Antibody swaps against a bacterial HTH crp-type domain-containing protein

The surface covered by this antibody Fv was largely helical. On the target, a bacterial HTH crp-type domain-containing protein, it took in the start of an N-terminal helix, a central helix with several charged side chains, and a stretch near the C-terminus.

Target: MIQLIEQVTFQKLDQRLAAILLRRGPALHTTHQQLADELGSVREVISRLLNDFKEQGAVAVERGKIFVLKETILQQIAQTEGDFSH

Starting Fv: VH: EVQLVESGGGLVQPGGSLRLSCVASGLTISKSPMSWVRQAPGKGLEWVSAIQPLGGYTYYSDSVKGRFTISRDSSMNTLYLQMDSLRVEDTAVYFCARLVFKSSPSFDFRVVFFAYWGQGTLVTVSS VL: QSVVTQPPSVSAAPGQKVTISCSGGSFKLDFRAVSWYQQLPGTAPKLLIYDNSQRPSGIPDRFSGSKSGTSATLDITGLQTGDEADYYCGTFESYITKGVFGGGTKLTVL

Structure prediction before any mutation:
């Protein structure tokens, strides 16, 4: 529990959103606004991130529901550290 | 170091086809989002297509959708752009680019940008 | 036409300062990270600025970026003849898909 709280505190929103989808999947009954409230963000940012996850084939997004289609994509997002140096 | 080397450009007639290649070194092409960006002579940069890492999901600008196909060969560490039904307005230098994620002091999400670019390969569509 | 707008050209003398704007209008830049790219004549674009204001290693601090609301700005001080290039702002319509570039700004150093 403490380790999970520390992870959420230090991870970025895209990583935390992917982690929530993995933890609560494969079917989430939630709205984009409810996710934004939970994650300390705004609906517009959550909607953009979810649309991008959908375009990556990781999720399907429906009215009040989100389905996890490919966990491996979400796992990569949640765990990937990007840097343009070697 | 990261290097991207495009090839396969040339002269082609309208209605023709051409396949571009981008050989990558210093990165694994299947682990990063990759993109093609083009530049018509005397014009600005125009995003063309992208392919995502794992699932390989592909995206196209409206101007090329249905005519161009982005793909990759992980064993050759190579990105491709198959261009069919070419038009005069497809005349451009085509750049291969790699997207990079980075933690942001400005946003609570990681930011993404075109960090590495190849030198480009010229495609001329002319009768 | 690009959904983000840049002036087509700017000019100034060596040693001076120029400002290049990137405006979204109805395309909201508020929650989008803006990057800037330099394209020297006959070369590929090169990343100058990411995340509105961050410089990658090797970019001198006379290049600076900022964003205020719906507008992003690239400032270049201490202009040199080698800065003569085209400059593009860039962002994404979604998170990492559907790249968006401004129309470009030609910088002339007189």

All structures and outcomes here were computed predictions, untested by experiment. Numbering is sequential along each chain rather than by an antibody scheme.

At the start, heavy CDR-H3 lay along target K12 to R16, with salt bridges from heavy D108 to target R16 and from heavy R110 to target D14. CDR-H2 rested on target E55, Q56 and Q76, and the light chain covered the central helix. Each mutant was made from the running best, initially this design.

Heavy P53N appeared to impair predicted binding. The CDR-H2 proline had only grazed target Q76, and the mutant could not be placed reliably on the target. So slight a contact explains little, though the ring may have helped hold the loop in shape.

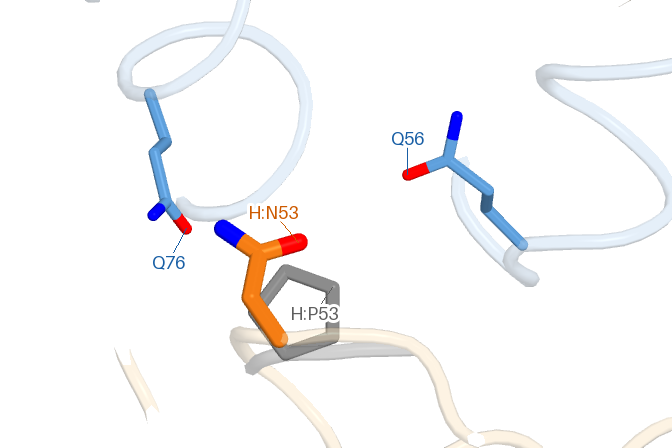
Heavy P53N near target Q56 and Q76, with the old side chain gray, the new one orange and target residues blue. These views use one predicted model apiece and draw its polar contacts as dashes; only those that persist from model to model count as bonds in the text.

The next mutant combined heavy R110K/Y116G with light Y50N, and the predicted outcome was a decline in binding. Heavy R110 had paired with target D14 and hydrogen-bonded to the backbone of target T80, whereas the tyrosines had little or no contact. No dependable pose emerged, so I could not separate losing the arginine from disturbing the Fv's own packing.

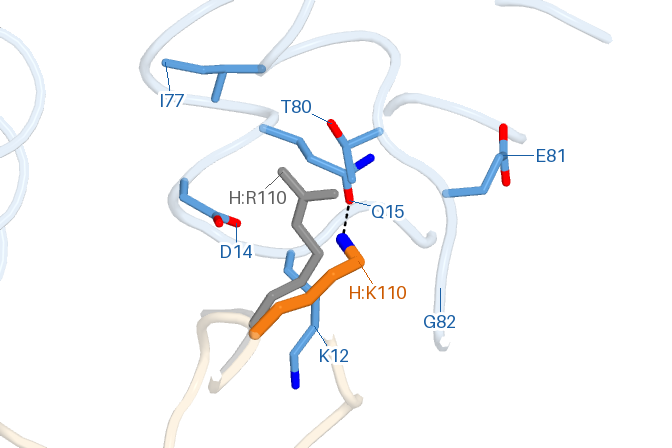
Heavy R110K among target K12, D14, Q15 and T80.

Against the running best, heavy S104K/D108G with light F92L likely lost on computed binding. Heavy S104 and D108 had made backbone hydrogen bonds to target K12 and L13 respectively, while light F92 only skimmed target R48. Glycine could not keep the salt bridge to target R16 and may have loosened the loop, but the mutant's placement was uncertain.

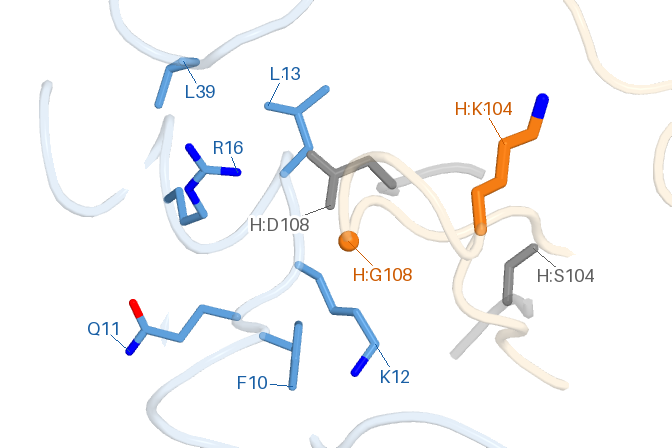
Heavy D108G/S104K beside target K12, L13 and R16.

With heavy Q52R/V100K/S103P and light E93L, the modelled hold on the target was tighter. Heavy Q52 had simply rested against target Q56; the longer arginine hydrogen-bonded to target Q56 and Q76 and lay against target I73. Heavy K100 reached target D83, a plausible charge match, while heavy P103 and light L93 stayed peripheral. The pose shifted, bringing heavy F109 onto target D14 and L49. The arginine is an attractive explanation, but it was not tested alone. All four swaps were carried forward.

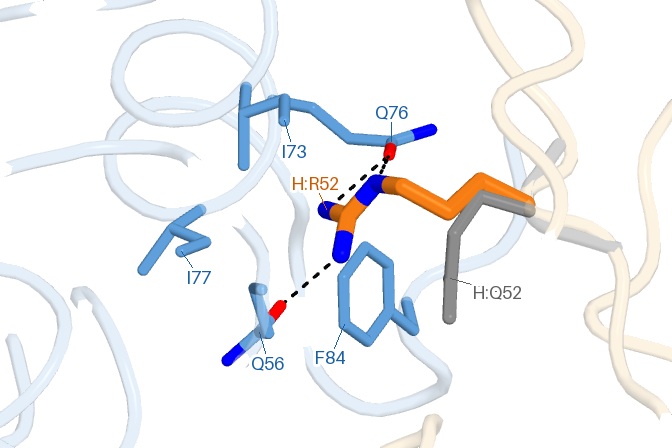
Heavy Q52R with target Q56, I73 and Q76.

Between the running best and a mutant carrying heavy R52T and light R32E/S94K/K98Y, the better predicted binder was by far the running best. Threonine was probably too short to span target Q56 and Q76, and tyrosine could not replace the salt bridge from light K98 to target E55. Any benefit from removing the like charge beside target R48 was hidden, and no trustworthy pose was found.

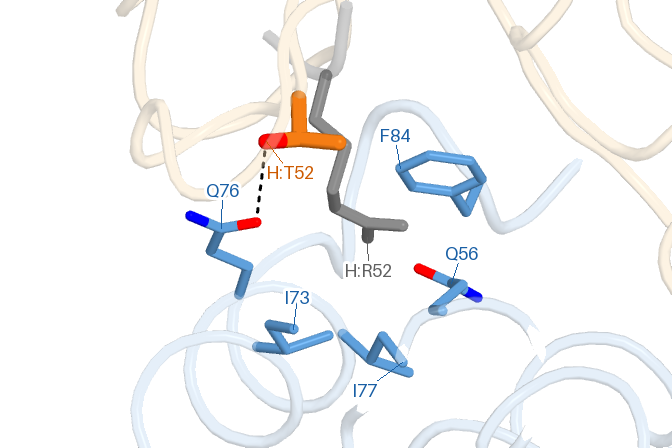
Heavy R52T facing target Q56, I73 and Q76.

Heavy G55E appeared to improve predicted binding. The glycine had made no lasting contact, whereas the glutamate lay against target T72 and hydrogen-bonded to target Q76. As a lone swap it earned the credit, probably by extending CDR-H2 along the polar face of that helix, and it was kept.

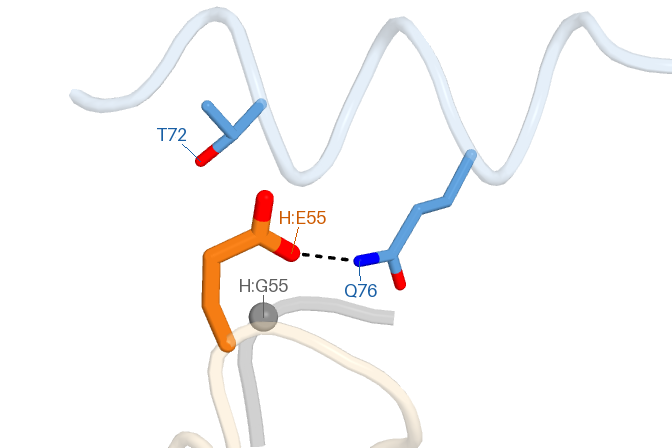
Heavy G55E beside target T72 and Q76.

Heavy K31T/P103D/F109Y was then combined with light F31K, and computed binding declined steeply. Heavy F109 had nestled among target D14, V45, R48 and L49, and light F31 had covered target E44 and V45; the other two positions had little or no contact. A hydroxyl and a charge may have suited this partly hydrophobic patch poorly, although there was no reliable pose to confirm it.

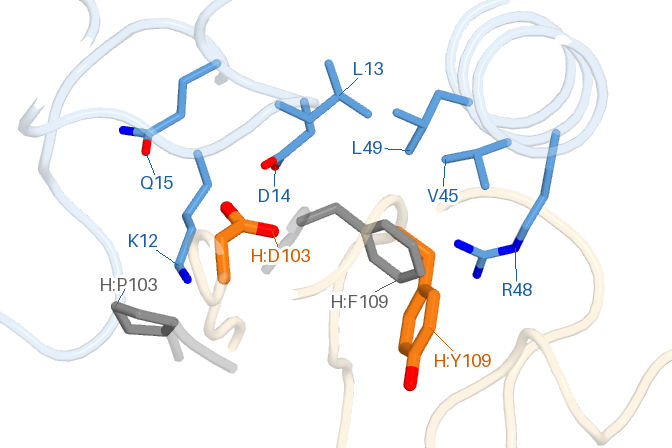
Heavy F109Y/P103D with target K12, D14, V45, R48 and L49.

Set against the running best, heavy R98L/D108E with light F31D/I96N was predicted to lose badly. Light F31 and light I96, which had rested on target Q56, both turned polar, and the acid paired with target R16 grew longer. Heavy R98 had made no persistent contact. Lost nonpolar packing is a reasonable guess, but the binding geometry was unresolved.

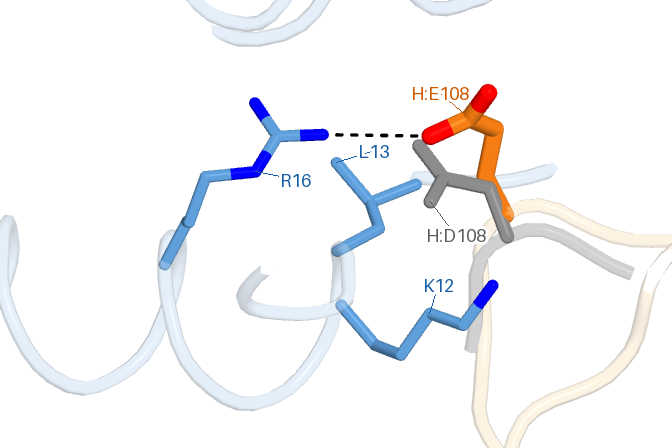
Heavy D108E near target K12, L13 and R16.

With heavy R110K alone, the modelled hold was far looser. Lysine kept the backbone hydrogen bond to target D14 and reached the backbone of target Q76, I77 and Q79, but lost the salt bridge to target D14. Nearby, heavy D108 let go of target R16 and heavy F109 left target V45. In this version of the loop, the broad guanidinium group seemed to organize its neighbours in a way the amine did not.

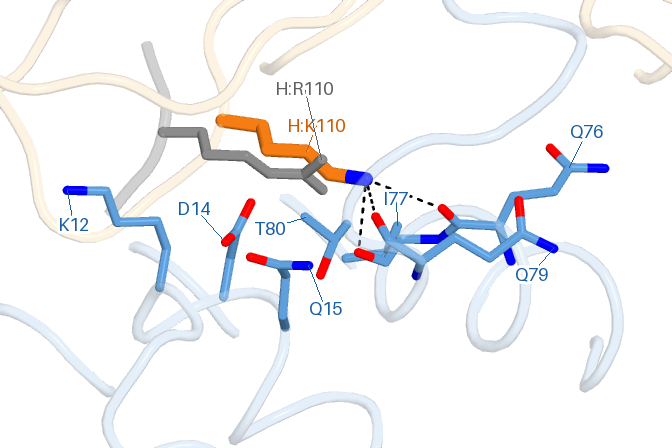
Heavy R110K with target D14, Q76, I77 and Q79.

Of the running best and a mutant with heavy R98N and light S94R/Y95A/K98L, the running best was expected to bind far better. Light L98 gave up the salt bridge to target E55, and light A95 no longer reached target D14, though it touched target D52 and Q56. Light R94 still lay against target E55, and heavy N98 merely brushed target S85. The lost charge pair and aromatic ring were the likeliest causes.

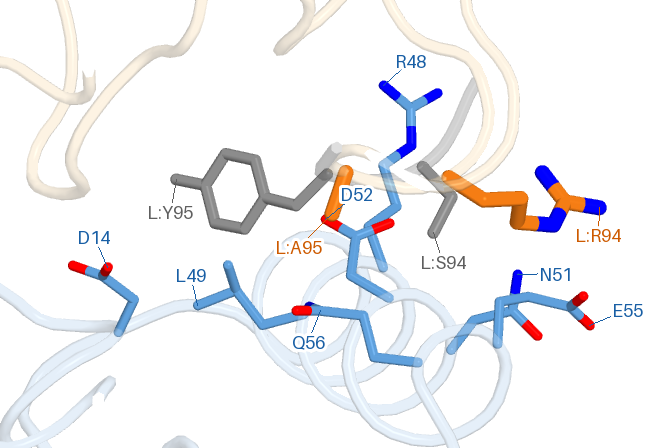
Light S94R/Y95A with target D14, D52, E55 and Q56.

Heavy R52E/Y57Q/R110Y appeared to impair predicted binding severely. It replaced the arginine spanning target Q56 and Q76, the ring lying on target K70 and I73, and the positive partner of target D14. With both heavy-chain patches altered and no credible pose, I could not apportion the damage.

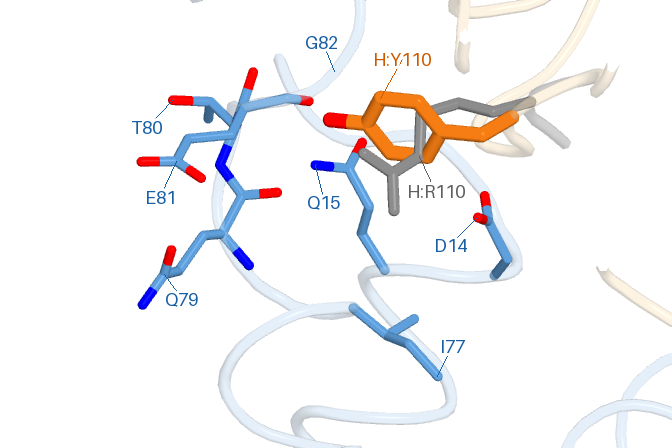
Heavy R110Y among target D14, Q15, I77 and Q79.

The next mutant carried heavy F101N/F107L/R110K with light R32Y, and the predicted outcome was an improvement. Heavy N101 sat against target E81, where the phenylalanine had met target G82 and D83. Heavy L107 made a backbone hydrogen bond to target K12, previously only grazed, and heavy K110 bonded to the backbone of target I77 and Q79. Light Y32 removed a positive charge beside target R48, and light S94 and Y95 gained hydrogen bonds to target D52. Since heavy R110K alone had done so poorly, its companions presumably outweighed or accommodated it. This became the running best.

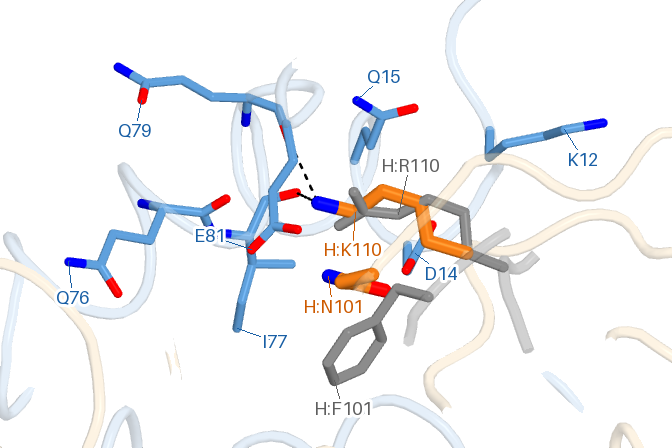
Heavy R110K/F101N with target D14, I77, Q79 and E81.

Against that design, light Y50K/P56M/S57A/S94L likely lost on computed binding by a wide margin. Of these positions only light S94 touched the target, hydrogen-bonding to the side chain and backbone of target D52. Leucine merely leaned on that acid, and the neighbouring bond from light Y95 also went. That suggested a need for a small polar residue, though the remote swaps may have contributed.

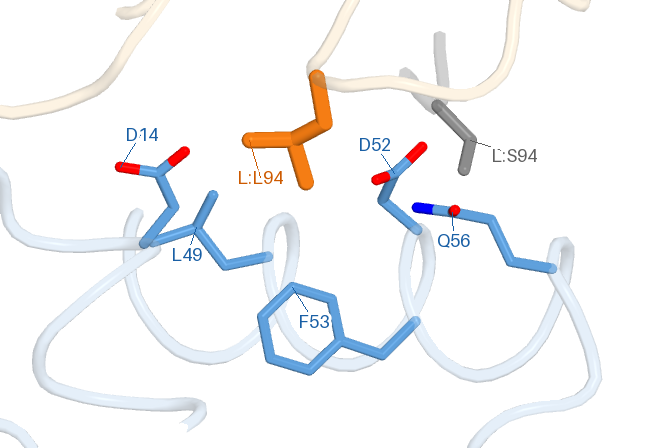
Light S94L near target L49, D52 and Q56.

Heavy L107S left the modelled hold far looser. Serine kept the backbone hydrogen bond to target K12, so the direct contact did not explain the drop. However, heavy P103 came off target K12, and heavy D108 lost its side-chain bonds to target L13 and R16. I suspect a bulky nonpolar residue here supported the shape of CDR-H3.

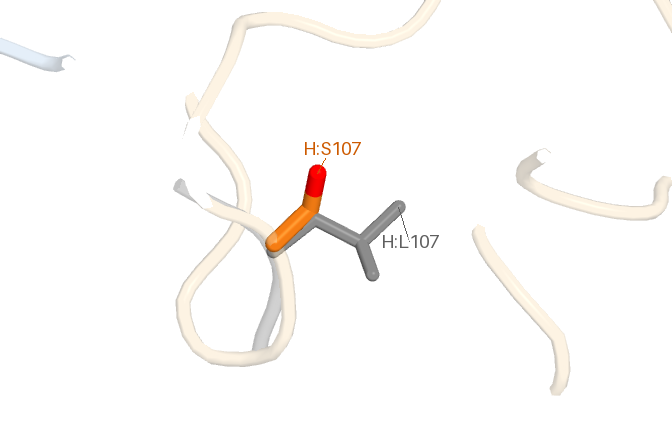
Heavy L107S, with no target residue near enough to be drawn.

Between the running best and heavy E55G/K100V/K110R, the better predicted binder was the running best. These reversions removed the hydrogen bond from heavy E55 to target Q76, a faint contact with target D83, and the bonds from heavy K110 to the backbone of target I77 and Q79. Arginine did not recover its salt bridge to target D14, so its earlier advantage may have depended on the surrounding loop.

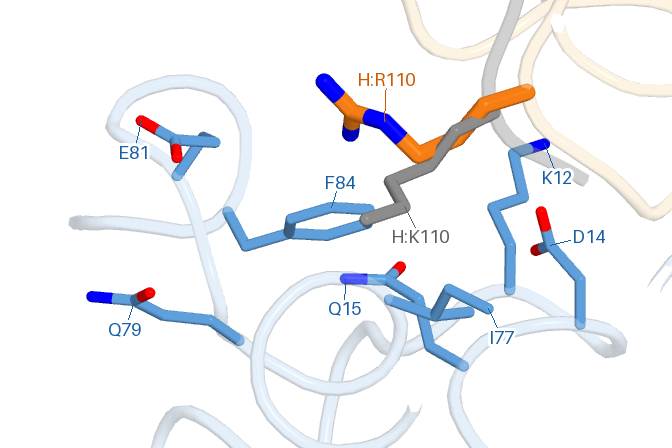
Heavy K110R with target D14, Q15, I77 and Q79.

Heavy P103S/L107G/F109Y/K110Q appeared to weaken predicted binding. The pose shifted, and heavy S103, G107 and Q110 all hydrogen-bonded to target D14. In exchange, heavy Y109 lost contact, heavy D108 lost its backbone pairing with target L13, and the links to target I77 and Q79 disappeared. The new bonds apparently did not repay displacing the loop.

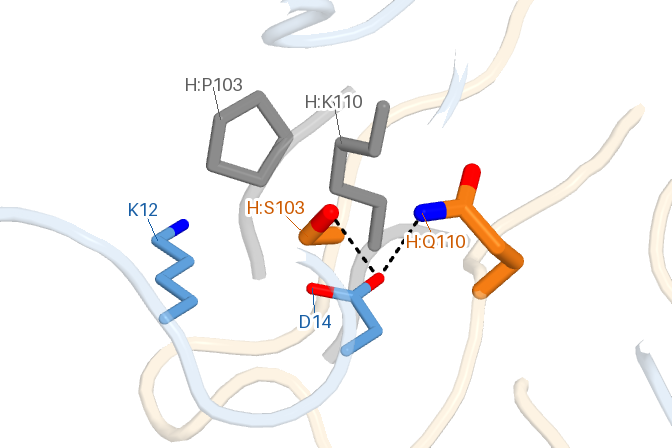
Heavy K110Q/P103S beside target K12 and D14.

Heavy D108L/V112P was then made with light A33G, and computed binding improved. Heavy L108 kept the backbone pairing with target L13 while giving up the salt bridge to target R16, which was therefore dispensable here. Neither heavy P112 nor light G33 held a target contact, but light Y32 now lay against target D52 and hydrogen-bonded to it. Loop reshaping may have been responsible, though no swap was isolated. All three were kept.

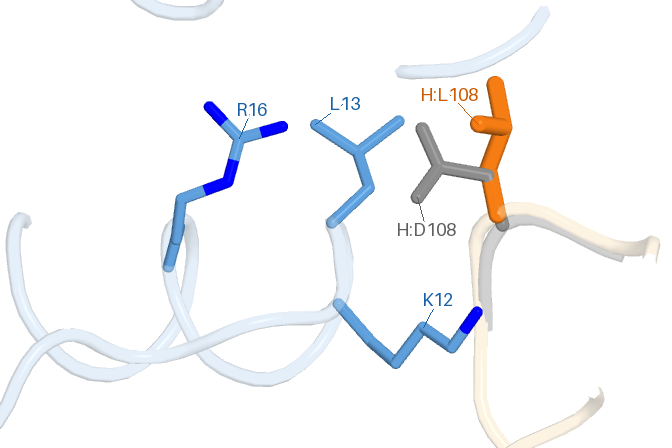
Heavy D108L with target K12, L13 and R16.

Against the running best, heavy K31R/L108P/K110R/P112V likely lost on predicted binding. Heavy P108 touched target L13 without the backbone pairing, as expected of a residue with no amide hydrogen. Heavy R110 again lacked the lysine's bonds to target I77 and Q79, and light Y32 left target D52. Heavy R31 and V112 made no lasting contact. Any of these losses could have mattered.

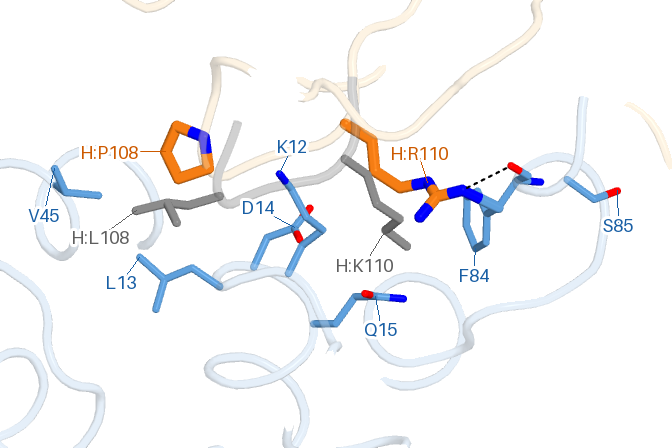
Heavy K110R/L108P among target K12, L13, D14 and Q15.

The best design overall carried heavy Q52R/G55E/V100K/F101N/S103P/F107L/D108L/R110K/V112P and light R32Y/A33G/E93L. It was predicted to bind far better than the start, with a confidently modelled interface.

Final Fv: VH: EVQLVESGGGLVQPGGSLRLSCVASGLTISKSPMSWVRQAPGKGLEWVSAIRPLEGYTYYSDSVKGRFTISRDSSMNTLYLQMDSLRVEDTAVYFCARLKNKPSPSLLFKVPFFAYWGQGTLVTVSS VL: QSVVTQPPSVSAAPGQKVTISCSGGSFKLDFYGVSWYQQLPGTAPKLLIYDNSQRPSGIPDRFSGSKSGTSATLDITGLQTGDEADYYCGTFLSYITKGVFGGGTKLTVL

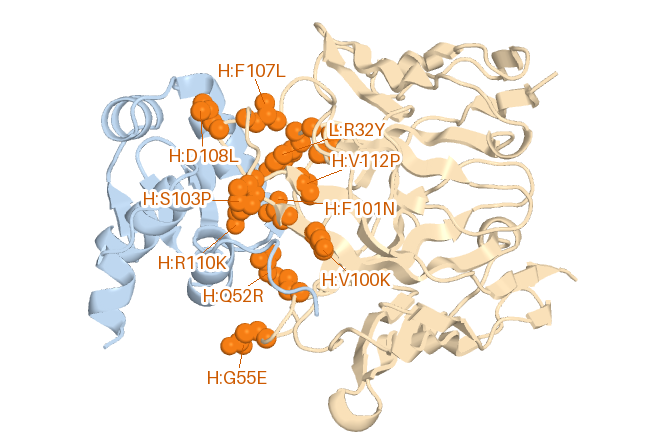
The whole final complex, with the target pale blue, the binder pale orange and side chains that differ from the start as orange spheres.

The predictions favored a binder holding three patches. Against target Q56 and K70 to Q76, they favored long hydrogen-bonding side chains at heavy 52 and 55, flanked by tyrosines at heavy 57 and 59; of these, only heavy E55 showed its benefit alone. Along target K12 to Q15, they favored a CDR-H3 that bound through its backbone, with a bulky nonpolar residue at heavy 107, a free backbone amide at heavy 108, phenylalanine at heavy 109 and a positive charge at heavy 110. The choice between arginine and lysine there seemed to depend on the neighbours. On the central helix, they favored an aromatic ring at light 31 over target R48 and L49, hydroxyl-bearing residues at light 32 and 94 for target D52, tyrosine at light 95, and lysine at light 98 opposite target E55.

They disfavored small residues at heavy 107 and, on evidence from combined swaps, glycine or proline at heavy 108, a charge at light 31, bulk at light 94 and loss of the charge at light 98. Heavy P53 was also best left alone, since a residue with little direct contact could still matter to predicted binding.